The surface that the binder covered was a largely helical patch on a bacterial nucleotidyltransferase domain-containing protein. It held a tryptophan with a cluster of acidic side chains nearby, two arginines, and a loop bearing an isoleucine. The binder was an antibody Fv. All structures and binding effects described here came from computation rather than measurement.

Target sequence: MVHRIVERFGPEKIILFGSHARGDAGPDSDVDLLVVMPVTGSKRDKMVEIGVALHDIPLPKDIIVTTPEDFEWRKEIVGTIERSAVQEGKVLYARTEYGAIHAPRSRVRAHSPSAA

Starting binder: VH: EVKLHQSGAELVNPGASVKISCKAPGYDLTTIGIEWVKQRPGHGLEWIGEIWPGLGIINYNEKFKDKATFTADTSSNTAYMQLSSLTSDDSAVYYCAKKPFTYWGQGTTVTVSS VL: DIELTQSPSSMYASLGERVTITCKASQDIDKDVNWFQQKPGKSPKTLIYHADNLADGVPSRFSGSGSGQDYSLIISSLEFEDMGIYYCLQYDTRPYTFGGGTKLELK

Here is the predicted structure of the unmutated complex.
């Protein structure tokens, strides 16, 4: 899932939040992902676009999109998903400085192991 | 009490340019975004755009993309808006604000002589 | 562009009265709404941000509520210093837009 989002959409960061990040997920709990990426139009349309790209994955999931600039101020606001993601989330992917994206030697982020 | 502080009033000729400053002494400009807003009597308030200097991001309202240019000097903790090719329609009070509009500068009045 | 329609456009109210001002957006704006006050010749002062958060230094008689397209600013007990013009604004979708304002006058 994370690798497909990275490959097709080029996000700067992906953060797992919600019950799976807290470690209290039940069998029917959604996998909640915050995708931090540039958006030139509607964030809601981008969320739908990502959802369509992941349609064939049988996991219950909830994909939220934010922009890098919106992430920076929204994470300070009580009641936002960005704040919850910072407080309880786990970084699954982060782009390195200057846009380098690399699985094995990320300097500032957690990285999902590659499945193959 | 430390606030956004804007440069003083400007009286300018048509066709000239003006550069409005917005000092942010209570903030680190590398960690915040700055909004720019125009207010005219009878036209309400209009968002001109935003600059986020630490991220290198600028978003202009399409209506103002050929009128306004945003810059920032993080060493002086100051954001700037330049207005070009001034006409009487540019006569207004201009505000900077901390994103997302949580704190407003005192405003800068620009008067374009007719 | 998202239109914000404020109601009423103007009103008179008495000291101690509960005042409610509404802001309706032309589409869902997901609580990305601020309320601010502007007095004649003064800069805006933010009262409420993100629909229901009280800004620092703002008296607790001010509150905000709403979701989706419908938002309200509430003054629980009007005081003399509350006279002025009240605006909503949205920052959900660029370009960001402002309501037309509500002029609040003491009766």
């Amino acid at each position: 899932m994370v690798h497909r989002i990275v490959e097709r959409f080029g996000p700067e960061k992906i953060i797992l939040f919600g019950s799976h990040a807290r470690g209290d997920a039940g069998p029917d709990s959604d996998v909640d992902l915050l995708v931090v990426m540039p958006v030139t139009g509607s964030k809601r349309d981008k969320m739908v676009e990502i959802g369509v790209a992941l349609h064939d994955i049988p996991l219950p999931k909830d994909i939220i999109v934010t922009t890098p600039e919106d992430f920076e101020w929204r994470k300070e606001i009580v009641g936002t998903i960005e704040r919850s993601a910072v407080q309880e989330g786990k970084v699954l992917y982060a782009r390195t400085e200057y846009g380098a994206i690399h699985a094995p030697r990320s300097r500032v982020r957690a990285h999902s192991p590659s499945a193959a | 009490e430390v606030k956004l502080h804007q440069s003083g009033a400007e009286l300018v000729n048509p066709g000239a340019s003006v550069k409005i400053s917005c000092k942010a002494p209570g903030y680190d400009l590398t960690t915040i975004g700055i909004e720019w807003v125009k207010q005219r009597p009878g036209h309400g308030l209009e968002w001109i755009g935003e600059i986020w200097p630490g991220l290198g991001i600028i978003n202009y309202n399409e209506k103002f993309k050929d009128k306004a240019t945003f810059t920032a000097d993080t060493s002086s903790n100051t954001a700037y808006m330049q207005l070009s090719s001034l006409t009487s329609d540019d006569s207004a009070v201009y505000y900077c604000a901390k994103k997302p509009f949580t704190y407003w500068g005192q405003g800068t009045t620009v008067t374009v002589s007719s | 562009d998202i239109e914000l329609t404020q109601s009423p456009s103007s009103m008179y109210a008495s000291l101690g009265e509960r005042v409610t001002i509404t802001c309706k957006a032309s589409q869902d704006i997901d609580k990305d709404v601020n309320w601010f006050q502007q007095k004649p010749g003064k800069s805006p002062k933010t009262l409420i941000y993100h629909a229901d958060n009280l800004a620092d230094g703002v008296p607790s008689r001010f509150s905000g509520s709403g979701s989706g397209q419908d938002y309200s600013l509430i003054i629980s007990s009007l005081e003399f210093e509350d006279m002025g013009i009240y605006y909503c604004l949205q920052y959900d979708t660029r370009p960001y837009t402002f309501g037309g304002g509500t002029k609040l006058e003491l009766k």

Binder residues are marked HC (heavy chain) or LC (light chain), and unmarked residues belong to the target. Numbering runs sequentially along each chain and follows no antibody scheme.

In the starting model, HC W52, HC K99, HC P100 and LC Y91 surrounded W73, while LC Y49 and LC H50 lay against I77. HC CDR2 covered E69 and E72. Salt bridges joined LC D32 to R74, LC D92 to R44, and LC R94 to E69 and D70. Each design was compared with the baseline, meaning the best design up to that point, which at first was the starting binder.

The binder bearing LC I29->T was predicted to stick to the target about as well as the baseline. Neither isoleucine nor threonine at this CDR1 position touched the target steadily, so the smaller, more polar side chain had no direct contact to spoil. Elsewhere, the hydrogen bond from HC N59 to E69 disappeared without evident cost. The edit was not kept.

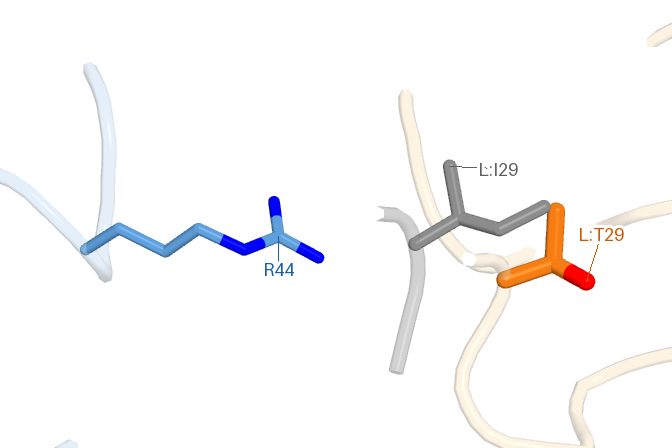
LC I29->T near target R44, with the old side chain in gray, the new one in orange and the target in blue. In every panel, a dashed line is a polar contact in that particular model; the discussion ignores those that don't recur across predictions.

LC D92->N left predicted affinity about where it was. The CDR3 aspartate had formed a salt bridge with R44, whereas the similarly shaped but neutral asparagine made no steady contact. HC P100 gained contact with I77, and HC E50 came close to the like-charged E69. Either the bridge was worth little, as is common for exposed ion pairs, or the changes offset one another. The baseline stood.

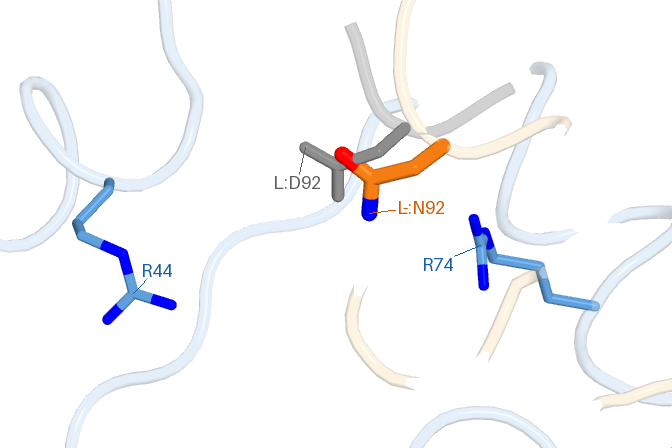
LC D92->N with target R44 and R74.

What HC W52->F/LC T93->V did to computed binding was essentially nothing. In HC CDR2, phenylalanine still lay against E69 and W73 but did not reach E72 as tryptophan had. In LC CDR3, valine gave up the threonine's faint contact with R44. The HC N59 hydrogen bond to E69 and the LC R94 bridge to D70 were also lost. A smaller aromatic ring thus seemed tolerable, at least in this pairing, but neither edit was retained.

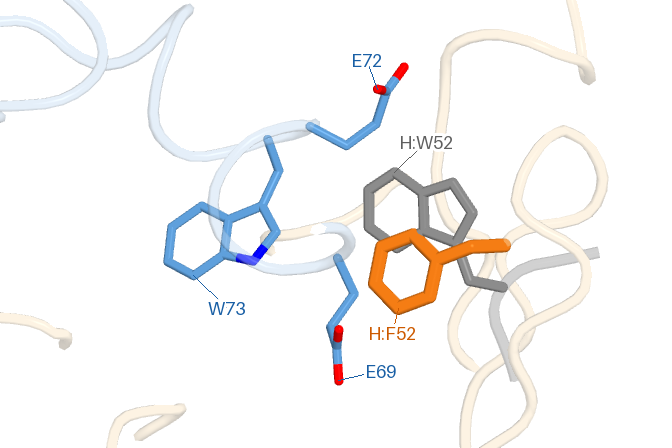
HC W52->F with target E69, E72 and W73.

Our calculations indicated that LC D28->Q/LC I29->W was roughly neutral toward complex formation. The aspartate had only grazed R44, and neither new CDR1 residue engaged the target steadily. HC L55 also lost touch with E72. Even a bulky tryptophan apparently added nothing where it met no target surface, and the baseline was unchanged.

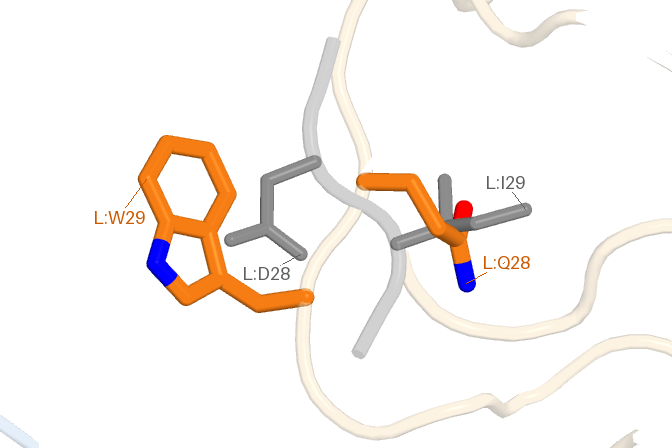
LC D28->Q/LC I29->W, with the old binder laid onto the new pose and no target residue close enough to draw.

With HC K99->M, the modelled interaction was reinforced. This CDR3 residue lay against W73 both before and after, although the binder shifted on the target. Lysine and methionine are both long and flexible, but methionine has no charge, and shielding a charge from water is costly. It probably supplied similar packing against the indole without that penalty. This design became the baseline.

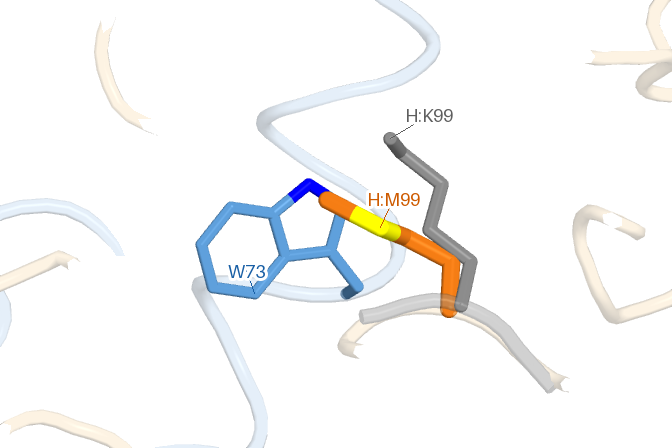
HC K99->M with target W73, the old binder laid onto the new pose.

Computed binding for HC G54->L was much weaker. The CDR2 glycine had just brushed R105, and leucine made no steady contact, a difference too small to explain the result. Glycine can adopt backbone angles that other residues resist, so leucine may have strained the loop carrying HC W52 and HC L55. Glycine stayed.

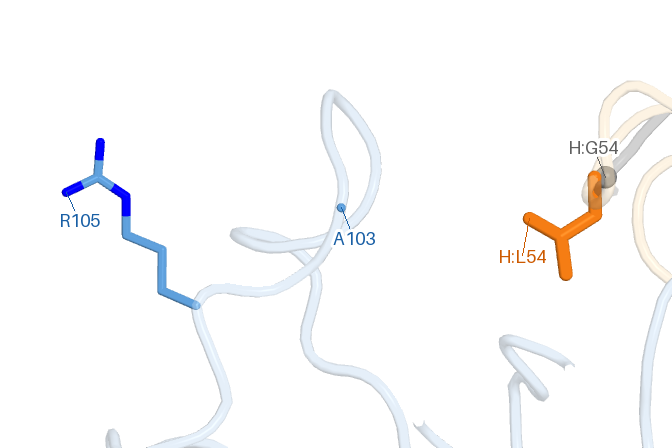
HC G54->L with target A103 and R105.

The binder bearing LC N53->L/LC T93->V was expected to hold the target better than the baseline did. Leucine in CDR2 skimmed I77 and V78 just as asparagine had, valine again lost the faint R44 contact, and the pose moved. A nonpolar side chain plausibly suited those two aliphatic neighbors, but the contacts showed no clear gain, and neither edit was tested alone. Both joined HC K99->M in the baseline.

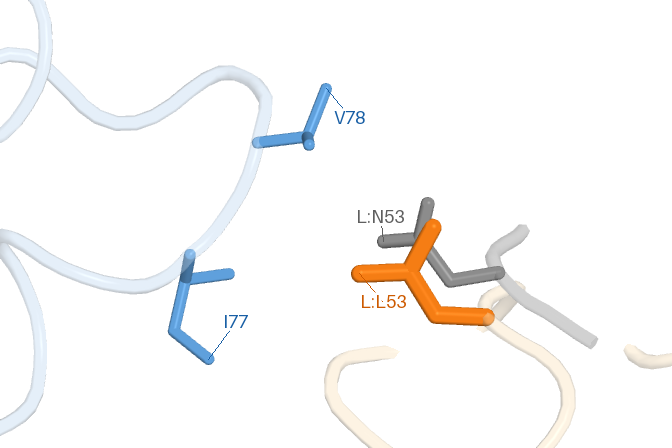
LC N53->L with target I77 and V78.

LC D32->S/LC L53->F made little difference to predicted affinity. Serine in CDR1 gave up the salt bridge to R74 and only grazed that residue and W73. The larger phenylalanine settled against V78, and the binder shifted. Added packing may have paid for the lost bridge, or both changes may have mattered little. The pair was set aside.

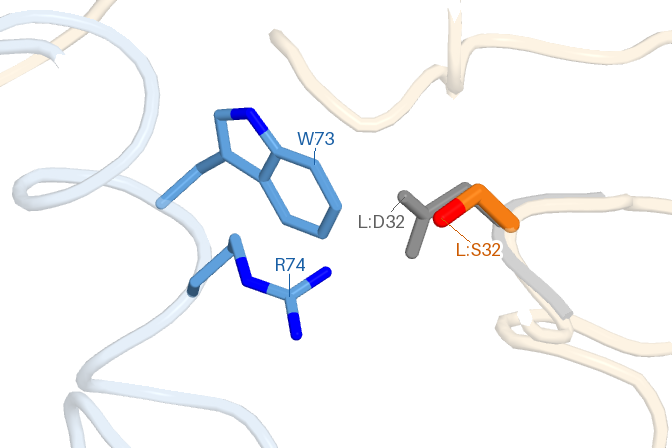
LC D32->S with target W73 and R74.

What HC W52->N/LC R94->H did to predicted binding was to reduce it sharply. The tryptophan had covered E69, E72 and W73, and the arginine had paired with E69 and D70. The variant could not be placed reliably on the target, so its contacts were unknown. Asparagine lacks a broad aromatic face, and histidine is shorter than arginine and mostly uncharged. Either change could have loosened the hold around E69, and both were discarded.

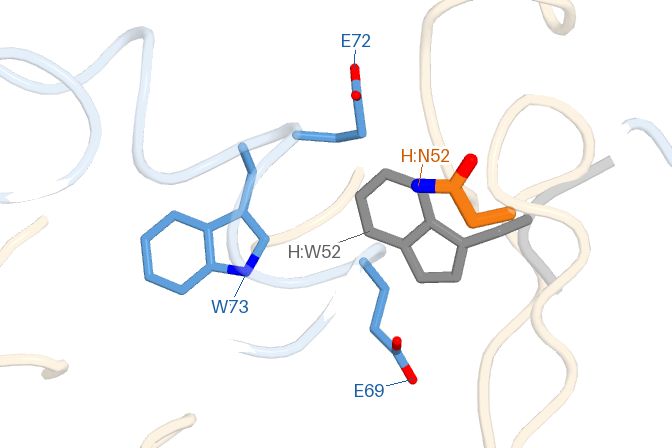
HC W52->N with target E69, E72 and W73, the variant laid onto the earlier design's pose.

Our calculations indicated that HC M99->E/HC P100->G strongly disfavored complex formation. Both original CDR3 residues had rested on W73, and the variant yielded no dependable pose. Glutamate would have put a charge back beside the indole, this time of the same sign as the nearby acidic cluster. Glycine removed both the packing surface and the stiffness of proline. Their separate shares of the loss were unknown, and neither was kept.

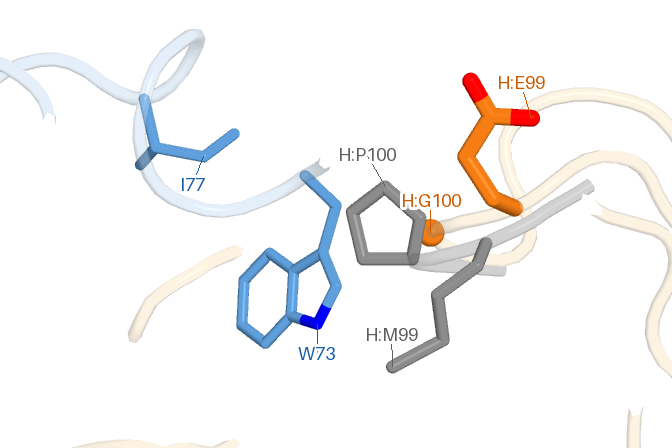
HC M99->E/HC P100->G with target W73 and I77, the variant laid onto the earlier design's pose.

With LC Y91->R/LC R94->K, the modelled interaction was severely undermined. In CDR3, the new arginine still touched W73 and added a salt bridge to D70. The lysine kept the bridge to E69, lost the one to D70, and reached V39, T40 and G41, hydrogen bonding with the backbone there. HC M99 gained contact with E69, and LC D30 switched from R74 to R44.

However, HC W52 came off W73, HC L55 came off E69, and LC D32 ended up near the like-charged D70. The new polar contacts apparently could not make up for the disturbed packing and the repulsion. The baseline was retained.

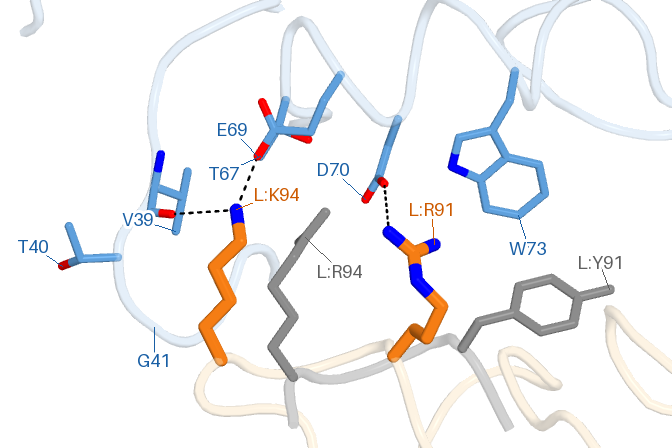
LC Y91->R/LC R94->K with target V39, T40, G41, T67, E69, D70 and W73.

Computed binding for HC T31->K was essentially unaltered. Neither residue at this CDR1 position made steady contact, so the added positive charge presumably remained in solvent, too far from the target's acidic residues to help. The edit was not adopted.

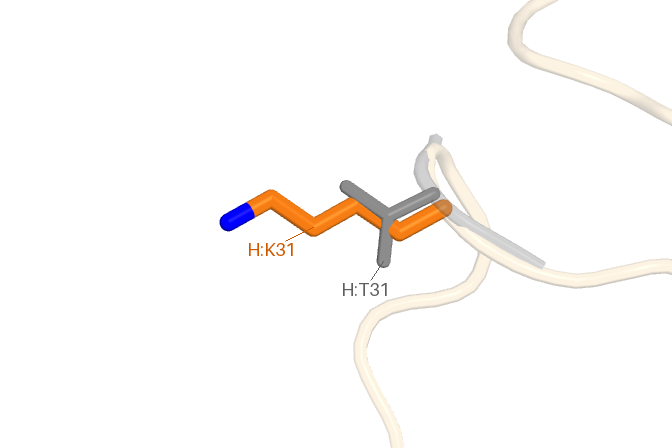
HC T31->K, with no target residue close enough to draw.

The binder bearing HC M99->W was predicted to stick far less well than the baseline. Methionine had lain against W73, whereas the tryptophan variant had no trustworthy placement. Since this single edit kept the position uncharged, hydrophobicity alone was evidently not enough. The space beside W73 probably admitted a slender, flexible chain but not a rigid double ring. Methionine remained.

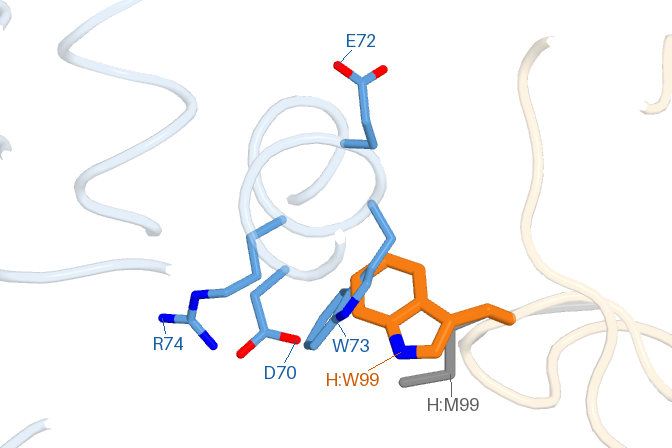
HC M99->W with target D70, E72, W73 and R74, the variant laid onto the earlier design's pose.

HC N59->D greatly weakened predicted affinity. The CDR2 asparagine had hydrogen bonded to E69, while aspartate made no steady contact and the binder moved. Earlier designs had lost that bond without penalty, so its absence was an unlikely explanation by itself. More probably, a carboxylate facing E69, with HC E50 also in the vicinity, created repulsion. The edit was dropped.

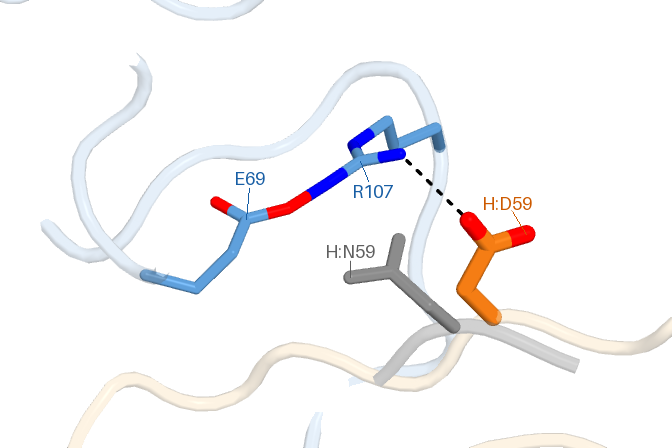
HC N59->D with target E69 and R107.

What HC W52->Y did to computed binding was to reduce it. Tyrosine kept contact with E69 and W73 but not with E72. Phenylalanine had shown the same pattern with no net loss, although on an earlier baseline and alongside another edit, so the missing contact did not fully explain the outcome. The hydroxyl may have been poorly accommodated, or the shifted interface may have depended more on the larger ring. Tryptophan was kept.

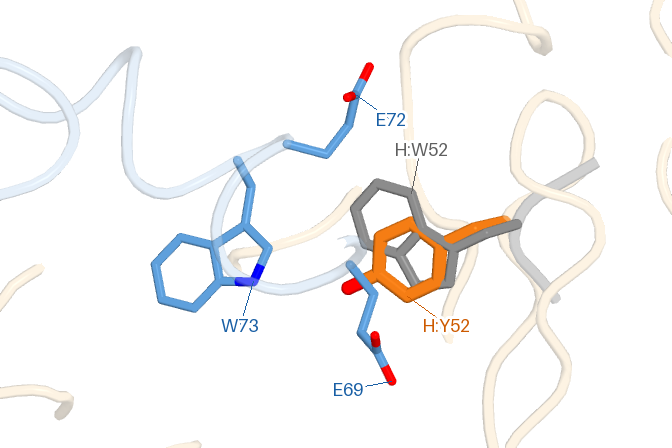
HC W52->Y with target E69, E72 and W73.

Our calculations indicated that LC I29->V/LC H50->L favored complex formation. The CDR2 histidine had touched I77, whereas leucine lay against both I77 and W73, plausibly extending the nonpolar contact. Valine lightly touched R44, which isoleucine had not. As the pose shifted, LC D28 gained a salt bridge and a backbone hydrogen bond to R44, and LC D30 came to rest against it too. The bridges from LC D30 to R74 and from LC R94 to D70 were lost. Neither edit could be credited alone, and both were carried forward.

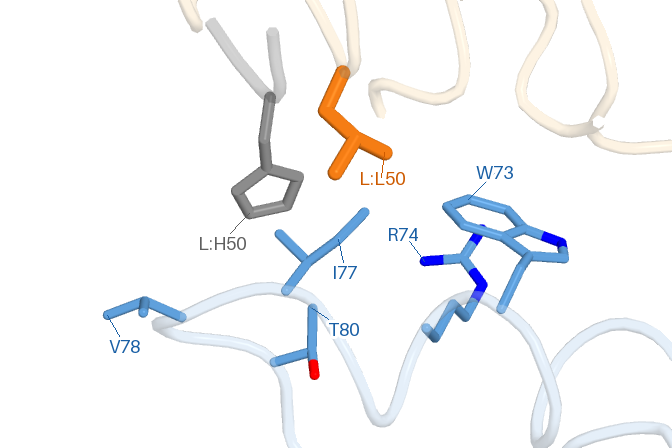
LC H50->L with target W73, R74, I77, V78 and T80.

That design was the best overall. It carried HC K99->M/LC I29->V/LC H50->L/LC N53->L/LC T93->V and was predicted to bind far better than the starting binder, with a confidently modelled interface.

Final binder: VH: EVKLHQSGAELVNPGASVKISCKAPGYDLTTIGIEWVKQRPGHGLEWIGEIWPGLGIINYNEKFKDKATFTADTSSNTAYMQLSSLTSDDSAVYYCAKMPFTYWGQGTTVTVSS VL: DIELTQSPSSMYASLGERVTITCKASQDVDKDVNWFQQKPGKSPKTLIYLADLLADGVPSRFSGSGSGQDYSLIISSLEFEDMGIYYCLQYDVRPYTFGGGTKLELK

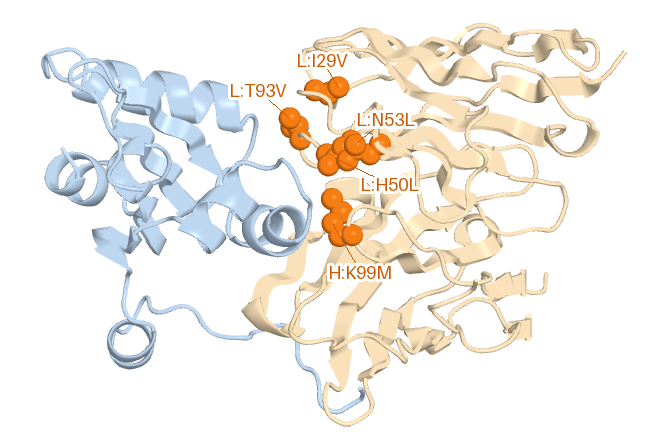
The whole final complex, with the target in pale blue, the binder in pale orange and the side chains that differ from the start as orange spheres.

Taken together, the predictions favored a snug, uncharged surround for W73. That meant a slender methionine at HC 99, the only substitution shown to help on its own, and tryptophan at HC 52, with HC P100 and LC Y91 left in place. Along I77 and V78, they favored leucines at LC 50 and LC 53, although each arrived with a second edit.

At E69, the models favored keeping the neutral hydrogen-bond donor HC N59 and the positive LC R94, with HC L55 and HC I57 packed alongside. The target's arginines were met by aspartates, LC D28, LC D30 and LC D92 at R44 and LC D32 at R74, though individual bridges there seemed dispensable. The predictions argued against a new negative charge facing E69, a charge or a bulky ring at HC 99, leucine in place of HC G54, and trading the packing around W73 for extra polar contacts.